# Residue replacements in a minibinder against septicolysin

The target is septicolysin from *Enterococcus asini*.

Target sequence: MKLAEALIERRDLQNKLLELKNLMLANTLVEEGSEPDIEVADLLGQYDQASKQLEDLIVAITKRNQEVVVTVNGTTCSLQSLLAKRARLRQKYDLYTSVLEATRENRRFGRNEIRMVKTVSVKDFTEKLDELAKALRQTDGVIQQTNWLEEL

Starting minibinder sequence: SKELLKEIKAGLREARSMIKEFDRLEMEGAPLKKMEKLVKKILKVIKKIKKKVKKFKKETGEDVELFEKILDKHKDRAESFEKYIKQAKKQ

A model of the two together, with the target as the first chain:
Amino acid sequence: MKLAEALIERRDLQNKLLELKNLMLANTLVEEGSEPDIEVADLLGQYDQASKQLEDLIVAITKRNQEVVVTVNGTTCSLQSLLAKRARLRQKYDLYTSVLEATRENRRFGRNEIRMVKTVSVKDFTEKLDELAKALRQTDGVIQQTNWLEEL
Amino acid sequence: SKELLKEIKAGLREARSMIKEFDRLEMEGAPLKKMEKLVKKILKVIKKIKKKVKKFKKETGEDVELFEKILDKHKDRAESFEKYIKQAKKQ
Repeated sequence: MKLAEALIERRDLQNKLLELKNLMLANTLVEEGSEPDIEVADLLGQYDQASKQLEDLIVAITKRNQEVVVTVNGTTCSLQSLLAKRARLRQKYDLYTSVLEATRENRRFGRNEIRMVKTVSVKDFTEKLDELAKALRQTDGVIQQTNWLEEL
Repeated sequence: SKELLKEIKAGLREARSMIKEFDRLEMEGAPLKKMEKLVKKILKVIKKIKKKVKKFKKETGEDVELFEKILDKHKDRAESFEKYIKQAKKQ
């Protein structure tokens, strides 16, 4: 099984658990004299089985992410490290876009307006945003390719 | 025109929030249909804001390069999200 296929299976198991939960919630009450469409005990058994499969798959994926070695721009690290780097890059992208948005004056103050001045270089932040966007694209590309090449 | 600027800034906040939400959903392994619906909404919001930015520039003559830059980066990210979903669905 490719690592990418394992990630899809994990997603499918998560969706299955949600569907089973919704079915159980729909079958907890019936009109007196009626029967539920599906027995909650049967649904709970299916839920237990699927949730155990999900647990085992999460552990397997986590172990494999630590074993897989990747290279990005001449730097070698684990796939797990690269995933963490992507998370950090996503946080910085959000930060830099929000800072740049905040530099655009929205309001003047009152009748005796005090001018708003910028405390940061828009040019510097824009250049960093460009670098972050490029790094995110490169990092996502390596992660996607690695998930398709590597086995669970 | 002041109202239009407010709308542009509110739209930019919405776009940024939805991009963060996509990143979170991807990390959590959320359903692909939910993620796809969100990406389509992101692209629609970006398109709407771009129209408002063009109108604001015409009405005020003000420099809008910062807004255009941010929107282009968000669009690039949203298009990358579409590629991710398309590839994940081929399985």

All structures and binding effects described here are computed, and none is measured.

## I70L

With I70L, in the binder's third helix, predicted binding is stronger. Ile70 only grazes the target's Thr97, Leu100 and Glu101, whereas Leu70 rests against them. Leucine branches farther from the backbone, which probably fits this surface better. Although binder Lys20 and Lys73 lose some packing, this design becomes the parent for further replacements.

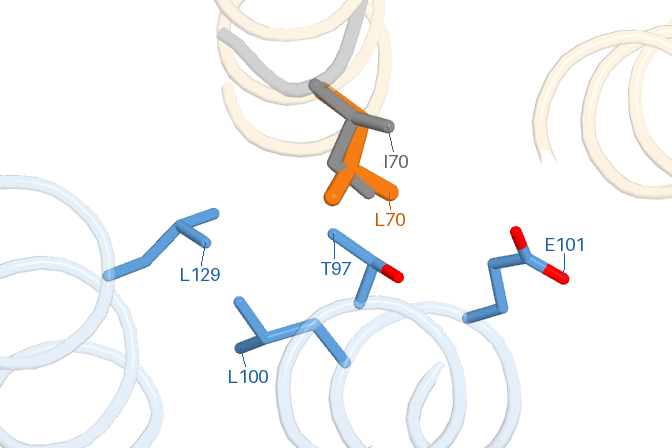
I70L beside target Thr97, Leu100 and Glu101, with the old side chain gray, the new one orange and target residues blue. Throughout, dashed lines are the polar contacts of just the one model drawn; the discussion ignores those that don't recur across predictions.

## G29K

Computed binding goes down sharply with G29K. Gly29, in the loop after the first helix, lies at the edge of contact with target Arg11 and Gln14. The lysine design has no reliable placement on the target, so contacts cannot explain the loss. The parent is retained.

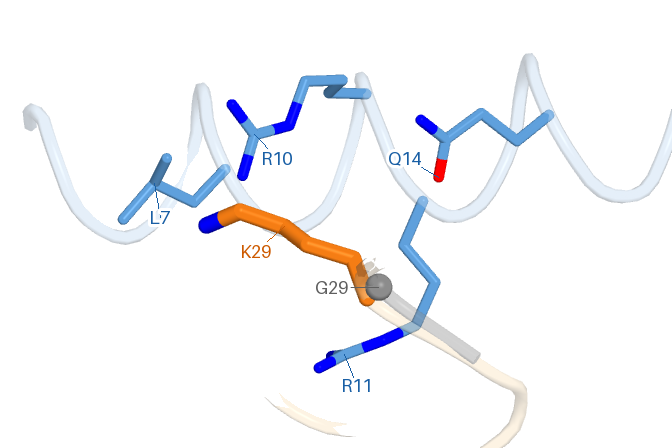
G29K, overlaid on the parent's pose, near target Leu7, Arg10, Arg11 and Gln14.

## K73Y

K73Y, in the third helix, leaves predicted binding about the same. Lys73 forms a salt bridge with target Asp130. Tyr73 instead hydrogen-bonds to Asp130 and the Thr126 backbone, and adds packing against the target's Tyr93 and Ala133. Binder Asp76 also pairs with target Arg137. These gains may simply offset the lost bridge, and the replacement is not adopted.

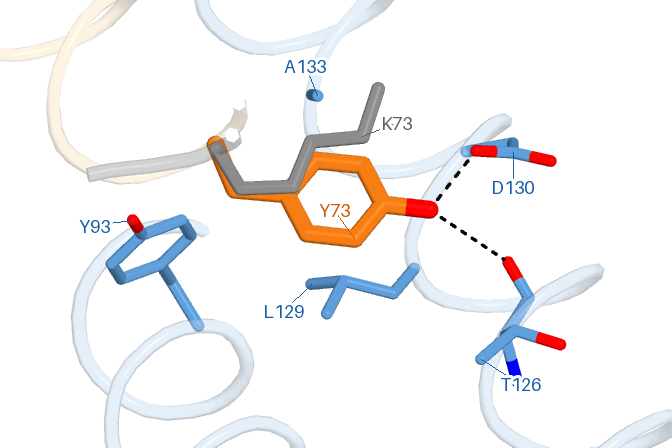
K73Y with target Tyr93, Thr126, Leu129, Asp130 and Ala133.

## E26Q

The E26Q design is predicted to bind worse than the parent. Glu26, in the first helix, forms salt bridges with target Arg86 and Arg90, while Gln26 manages only a hydrogen bond to Arg90. Glutamine is similar in size but neutral, which suggests that the negative charge matters here. Glu26 stays.

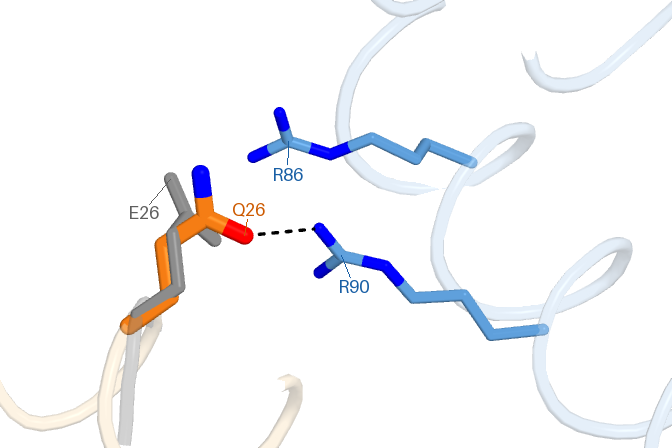
E26Q beside target Arg86 and Arg90.

## E28A and G29K

Together, E28A and G29K come out level with the parent in the prediction. At the end of the first helix, Ala28 is as marginal to the interface as Glu28. Lys29 lies against target Leu7 and Arg11, with a backbone hydrogen bond to Arg11, but binder Ala30 and Pro31 lose their contacts. The cost of Lys29 evidently depends on its context. The pair is not kept.

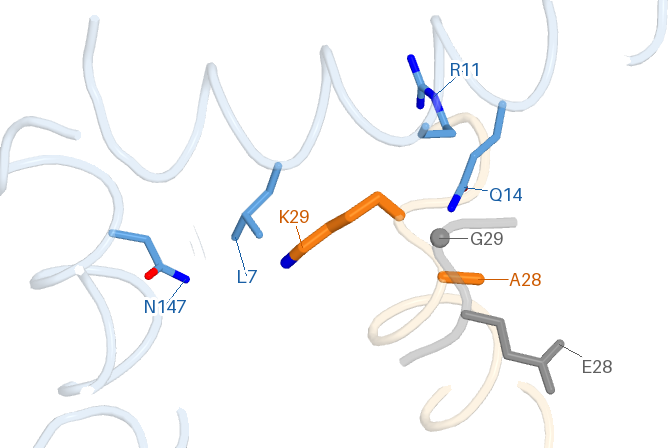
E28A and G29K near target Leu7, Arg11 and Gln14.

## Q87H

Q87H is predicted to diminish binding greatly. Gln87, late in the third helix, only brushes target Gln144, and the histidine design yields no dependable complex. A rigid ring may be harder to accommodate than a flexible amide, but so faint a contact does not explain the size of the loss. The parent stands.

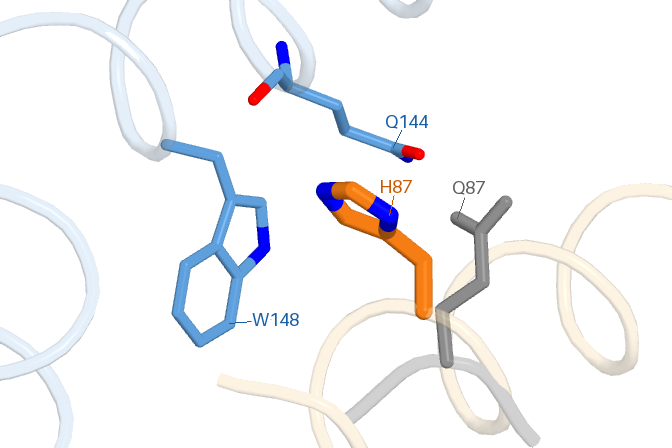
Q87H, overlaid on the parent's pose, near target Gln144 and Trp148.

## E26A and L32Q

Combining E26A with L32Q makes predicted binding much weaker. Alanine cannot form the salt bridges from Glu26 to target Arg86 and Arg90. Glutamine puts a polar group where Leu32, in the second helix, leans on target Arg11. The resulting pose is uncertain, and either replacement or both could be responsible. Both are dropped.

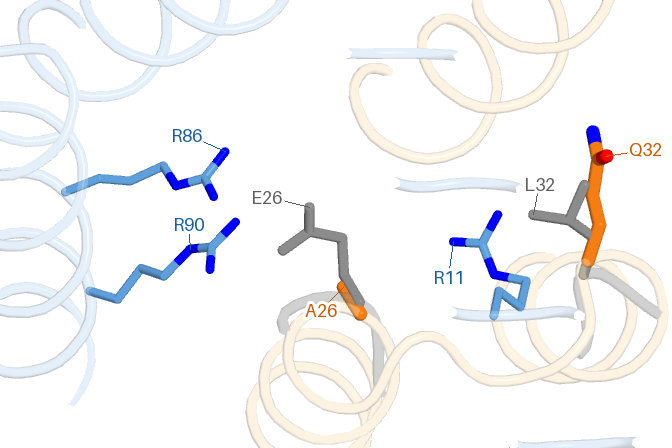
E26A and L32Q, overlaid on the parent's pose, with target Arg11, Arg86 and Arg90.

## H74V

H74V comes out far behind in the prediction and is discarded. From the third helix, His74 hydrogen-bonds to target Tyr93 and sits against both Tyr93 and Thr97. No trustworthy pose emerges with valine. Its short side chain cannot hydrogen-bond and probably fails to cover the same surface.

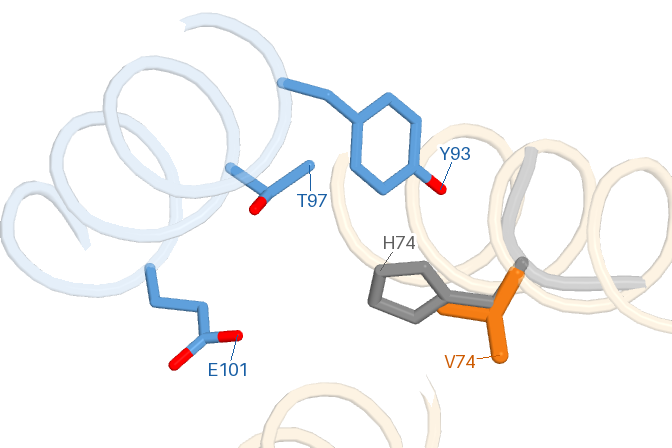
H74V, overlaid on the parent's pose, with target Tyr93, Thr97 and Glu101.

## K9L and M27K

Computed binding goes down steeply when K9L and M27K are made in the first helix. Lys9 hydrogen-bonds to target Asn106 and the Arg104 backbone, which a leucine side chain cannot do. Met27 skims target Arg10, where lysine could meet charge repulsion. The design has no well-defined binding position, and the two effects cannot be separated. Neither replacement is retained.

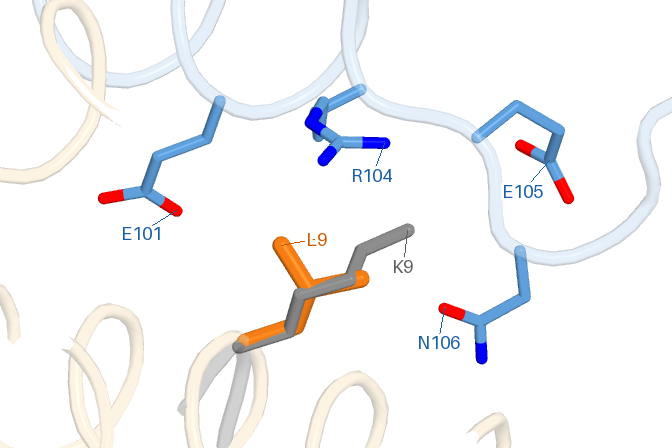
K9L, overlaid on the parent's pose, near target Glu101, Arg104, Glu105 and Asn106.

## E62D

Predicted binding is essentially unchanged by E62D, in the loop before the third helix. Glu62 forms a salt bridge with target Arg104, which the shorter aspartate hardly reaches. Meanwhile, binder Lys69 gains a bridge to target Asp130. Either this compensates or the Glu62 bridge contributes little. The parent keeps Glu62.

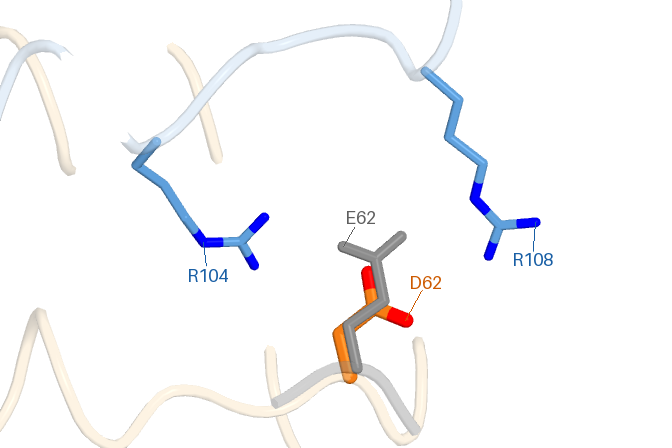
E62D near target Arg104 and Arg108.

## L12K

With L12K, the binder is predicted to bind far worse. Leu12, in the first helix, nestles against target Glu101. Lysine might seem a natural partner for that acid, yet the design cannot be placed with confidence. The position may need nonpolar bulk more than a complementary charge, and Leu12 remains.

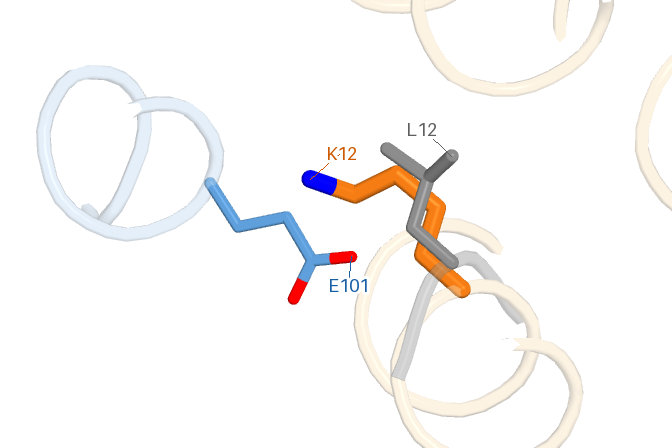
L12K beside target Glu101.

## R77I

R77I makes predicted binding much weaker. Arg77, in the third helix, lies along target Tyr93 but also near the like charge of target Arg90. Isoleucine removes that potential repulsion, yet gives no credible pose. Arginine's long reach across the aromatic ring may be worth more than the repulsion costs. The parent is unchanged.

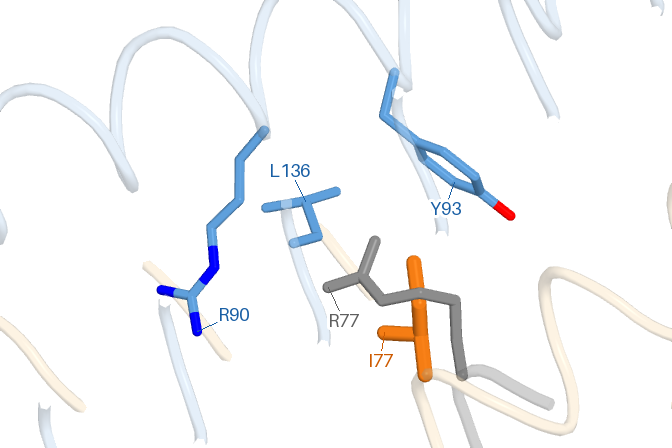
R77I with target Arg90, Tyr93 and Leu136.

## E26I

For E26I, computed binding goes down a long way, and the replacement is set aside. Isoleucine offers target Arg86 and Arg90 neither charge nor side-chain hydrogen bonds, and the modelled complex is unreliable. Together with the milder loss for glutamine, this suggests that a polar group partly satisfies these arginines and an acid suits them best.

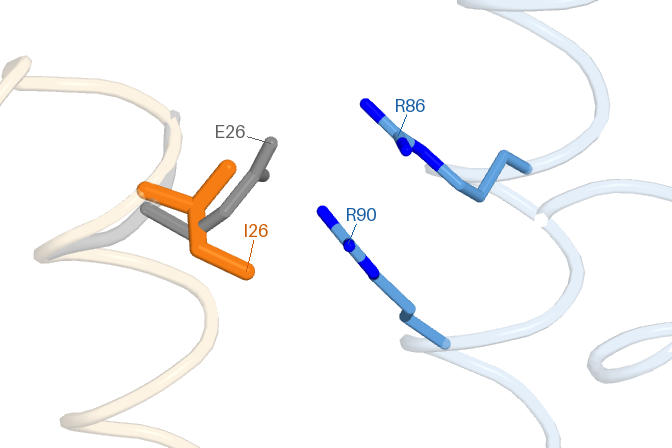
E26I, overlaid on the parent's pose, beside target Arg86 and Arg90.

## R13K and D63K

The R13K and D63K design is predicted to bind about as well as the parent. In the first helix, Lys13 is as peripheral to target Glu101 as Arg13 is. Loop residue 63 hydrogen-bonds to target Arg104 through its own backbone, which probably explains why that contact survives the charge reversal. The pair is not carried forward.

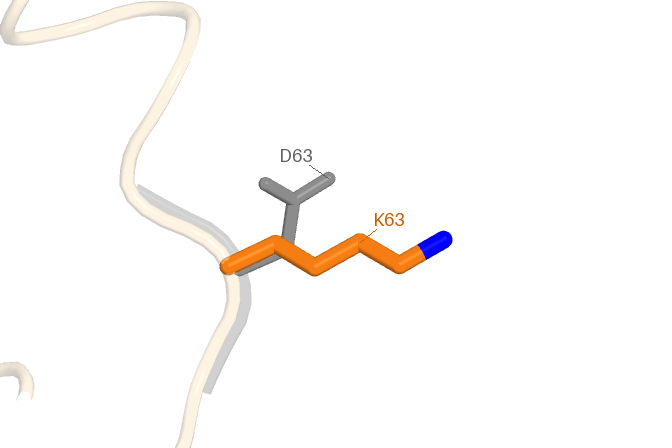
D63K, with no target residue close enough to be drawn.

## G29K and K73Y

G29K and K73Y together are predicted to boost binding, and this design becomes the parent. Where Gly29 makes only faint contact, Lys29 meets target Leu7, and its backbone hydrogen-bonds to Arg11. Tyr73 trades the lysine's salt bridge for hydrogen bonds to target Asp130 and the Thr126 backbone, and adds packing against Tyr93. Binder Asp76 and Arg77 gain salt bridges to target Arg137 and Asp140, respectively, while binder Lys9 and Arg16 lose some contacts.

Alone, G29K is strongly unfavorable in the prediction and K73Y is neutral, so the gain belongs to the combination. The contacts do not show why these distant positions depend on each other.

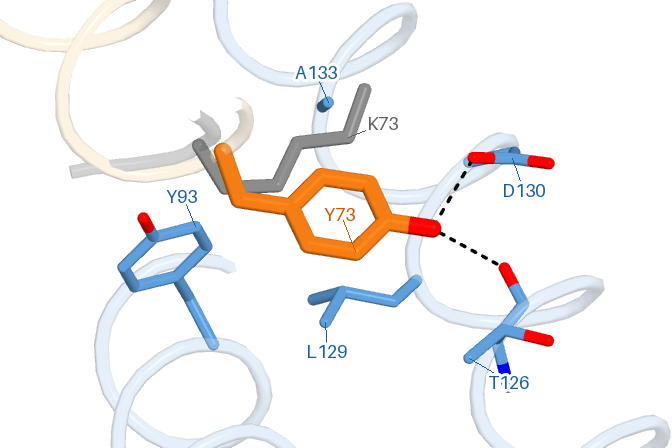
K73Y with target Tyr93, Thr126, Leu129, Asp130 and Ala133 around it.

## K2R

K2R has no appreciable effect on computed binding. At the start of the first helix, neither lysine nor arginine makes lasting contact with the target, and the charge is conserved. The parent keeps Lys2.

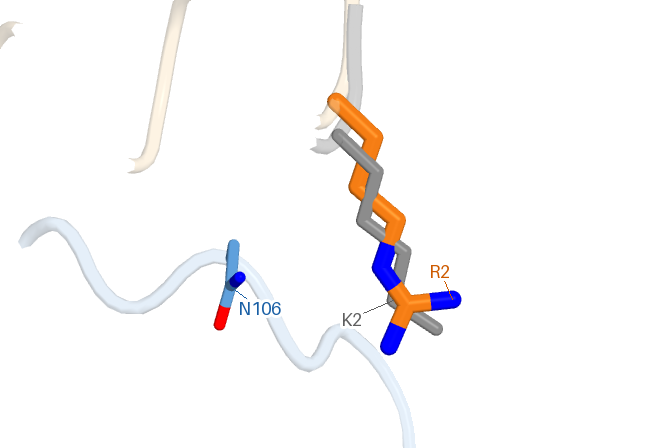
K2R near target Asn106.

## K75E

With K75E, predicted binding holds steady. Although position 75 lies in the third helix next to His74, neither side chain engages the target consistently, which probably makes the charge reversal tolerable. The replacement is not adopted.

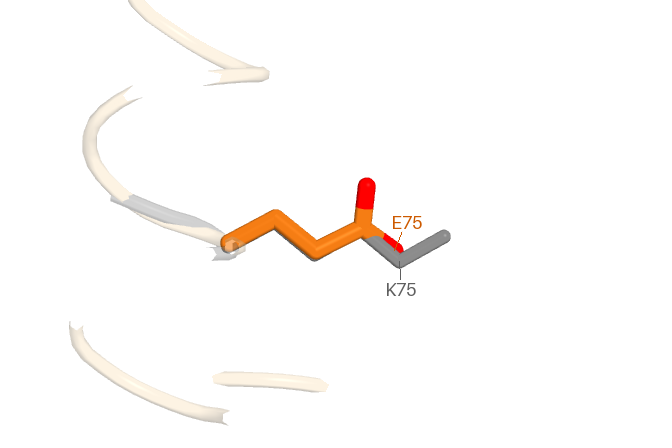
K75E, with no target residue near enough to be shown.

## The resulting design

The best design carries G29K, I70L and K73Y. Its predicted binding is much stronger than that of the starting minibinder, and its interface is modelled with confidence.

Final sequence: SKELLKEIKAGLREARSMIKEFDRLEMEKAPLKKMEKLVKKILKVIKKIKKKVKKFKKETGEDVELFEKLLDYHKDRAESFEKYIKQAKKQ

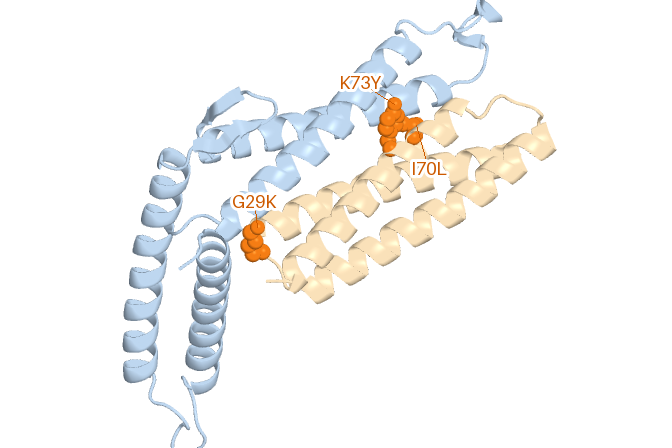
The final complex, with the target pale blue, the binder pale orange and side chains that differ from the start as orange spheres.

## What septicolysin wants from a binder

The predictions favor close packing from the binder's third helix: leucine at 70 against target Thr97, Leu100 and Glu101, a hydrogen-bonding histidine at 74 against Tyr93 and Thr97, and a long arginine at 77 beside Tyr93. Tyrosine at 73 is favored in combination with lysine at 29, which reaches target Leu7 and Arg11.

On the first helix, they favor an acid at 26 for target Arg86 and Arg90, and leucine at 12 against Glu101. Binder Arg16, Lys20 and Asp23 also form modelled salt bridges with the target's Asp94, Glu101 and Arg90, though their contributions are untested.

Replacements to avoid, according to the predictions, are neutral residues at 26, lysine at 12, valine at 74, isoleucine at 77, histidine at 87 and lysine at 29 on its own. Binder positions 2, 13, 62, 63 and 75 tolerate the replacements tried, but offer no predicted gain.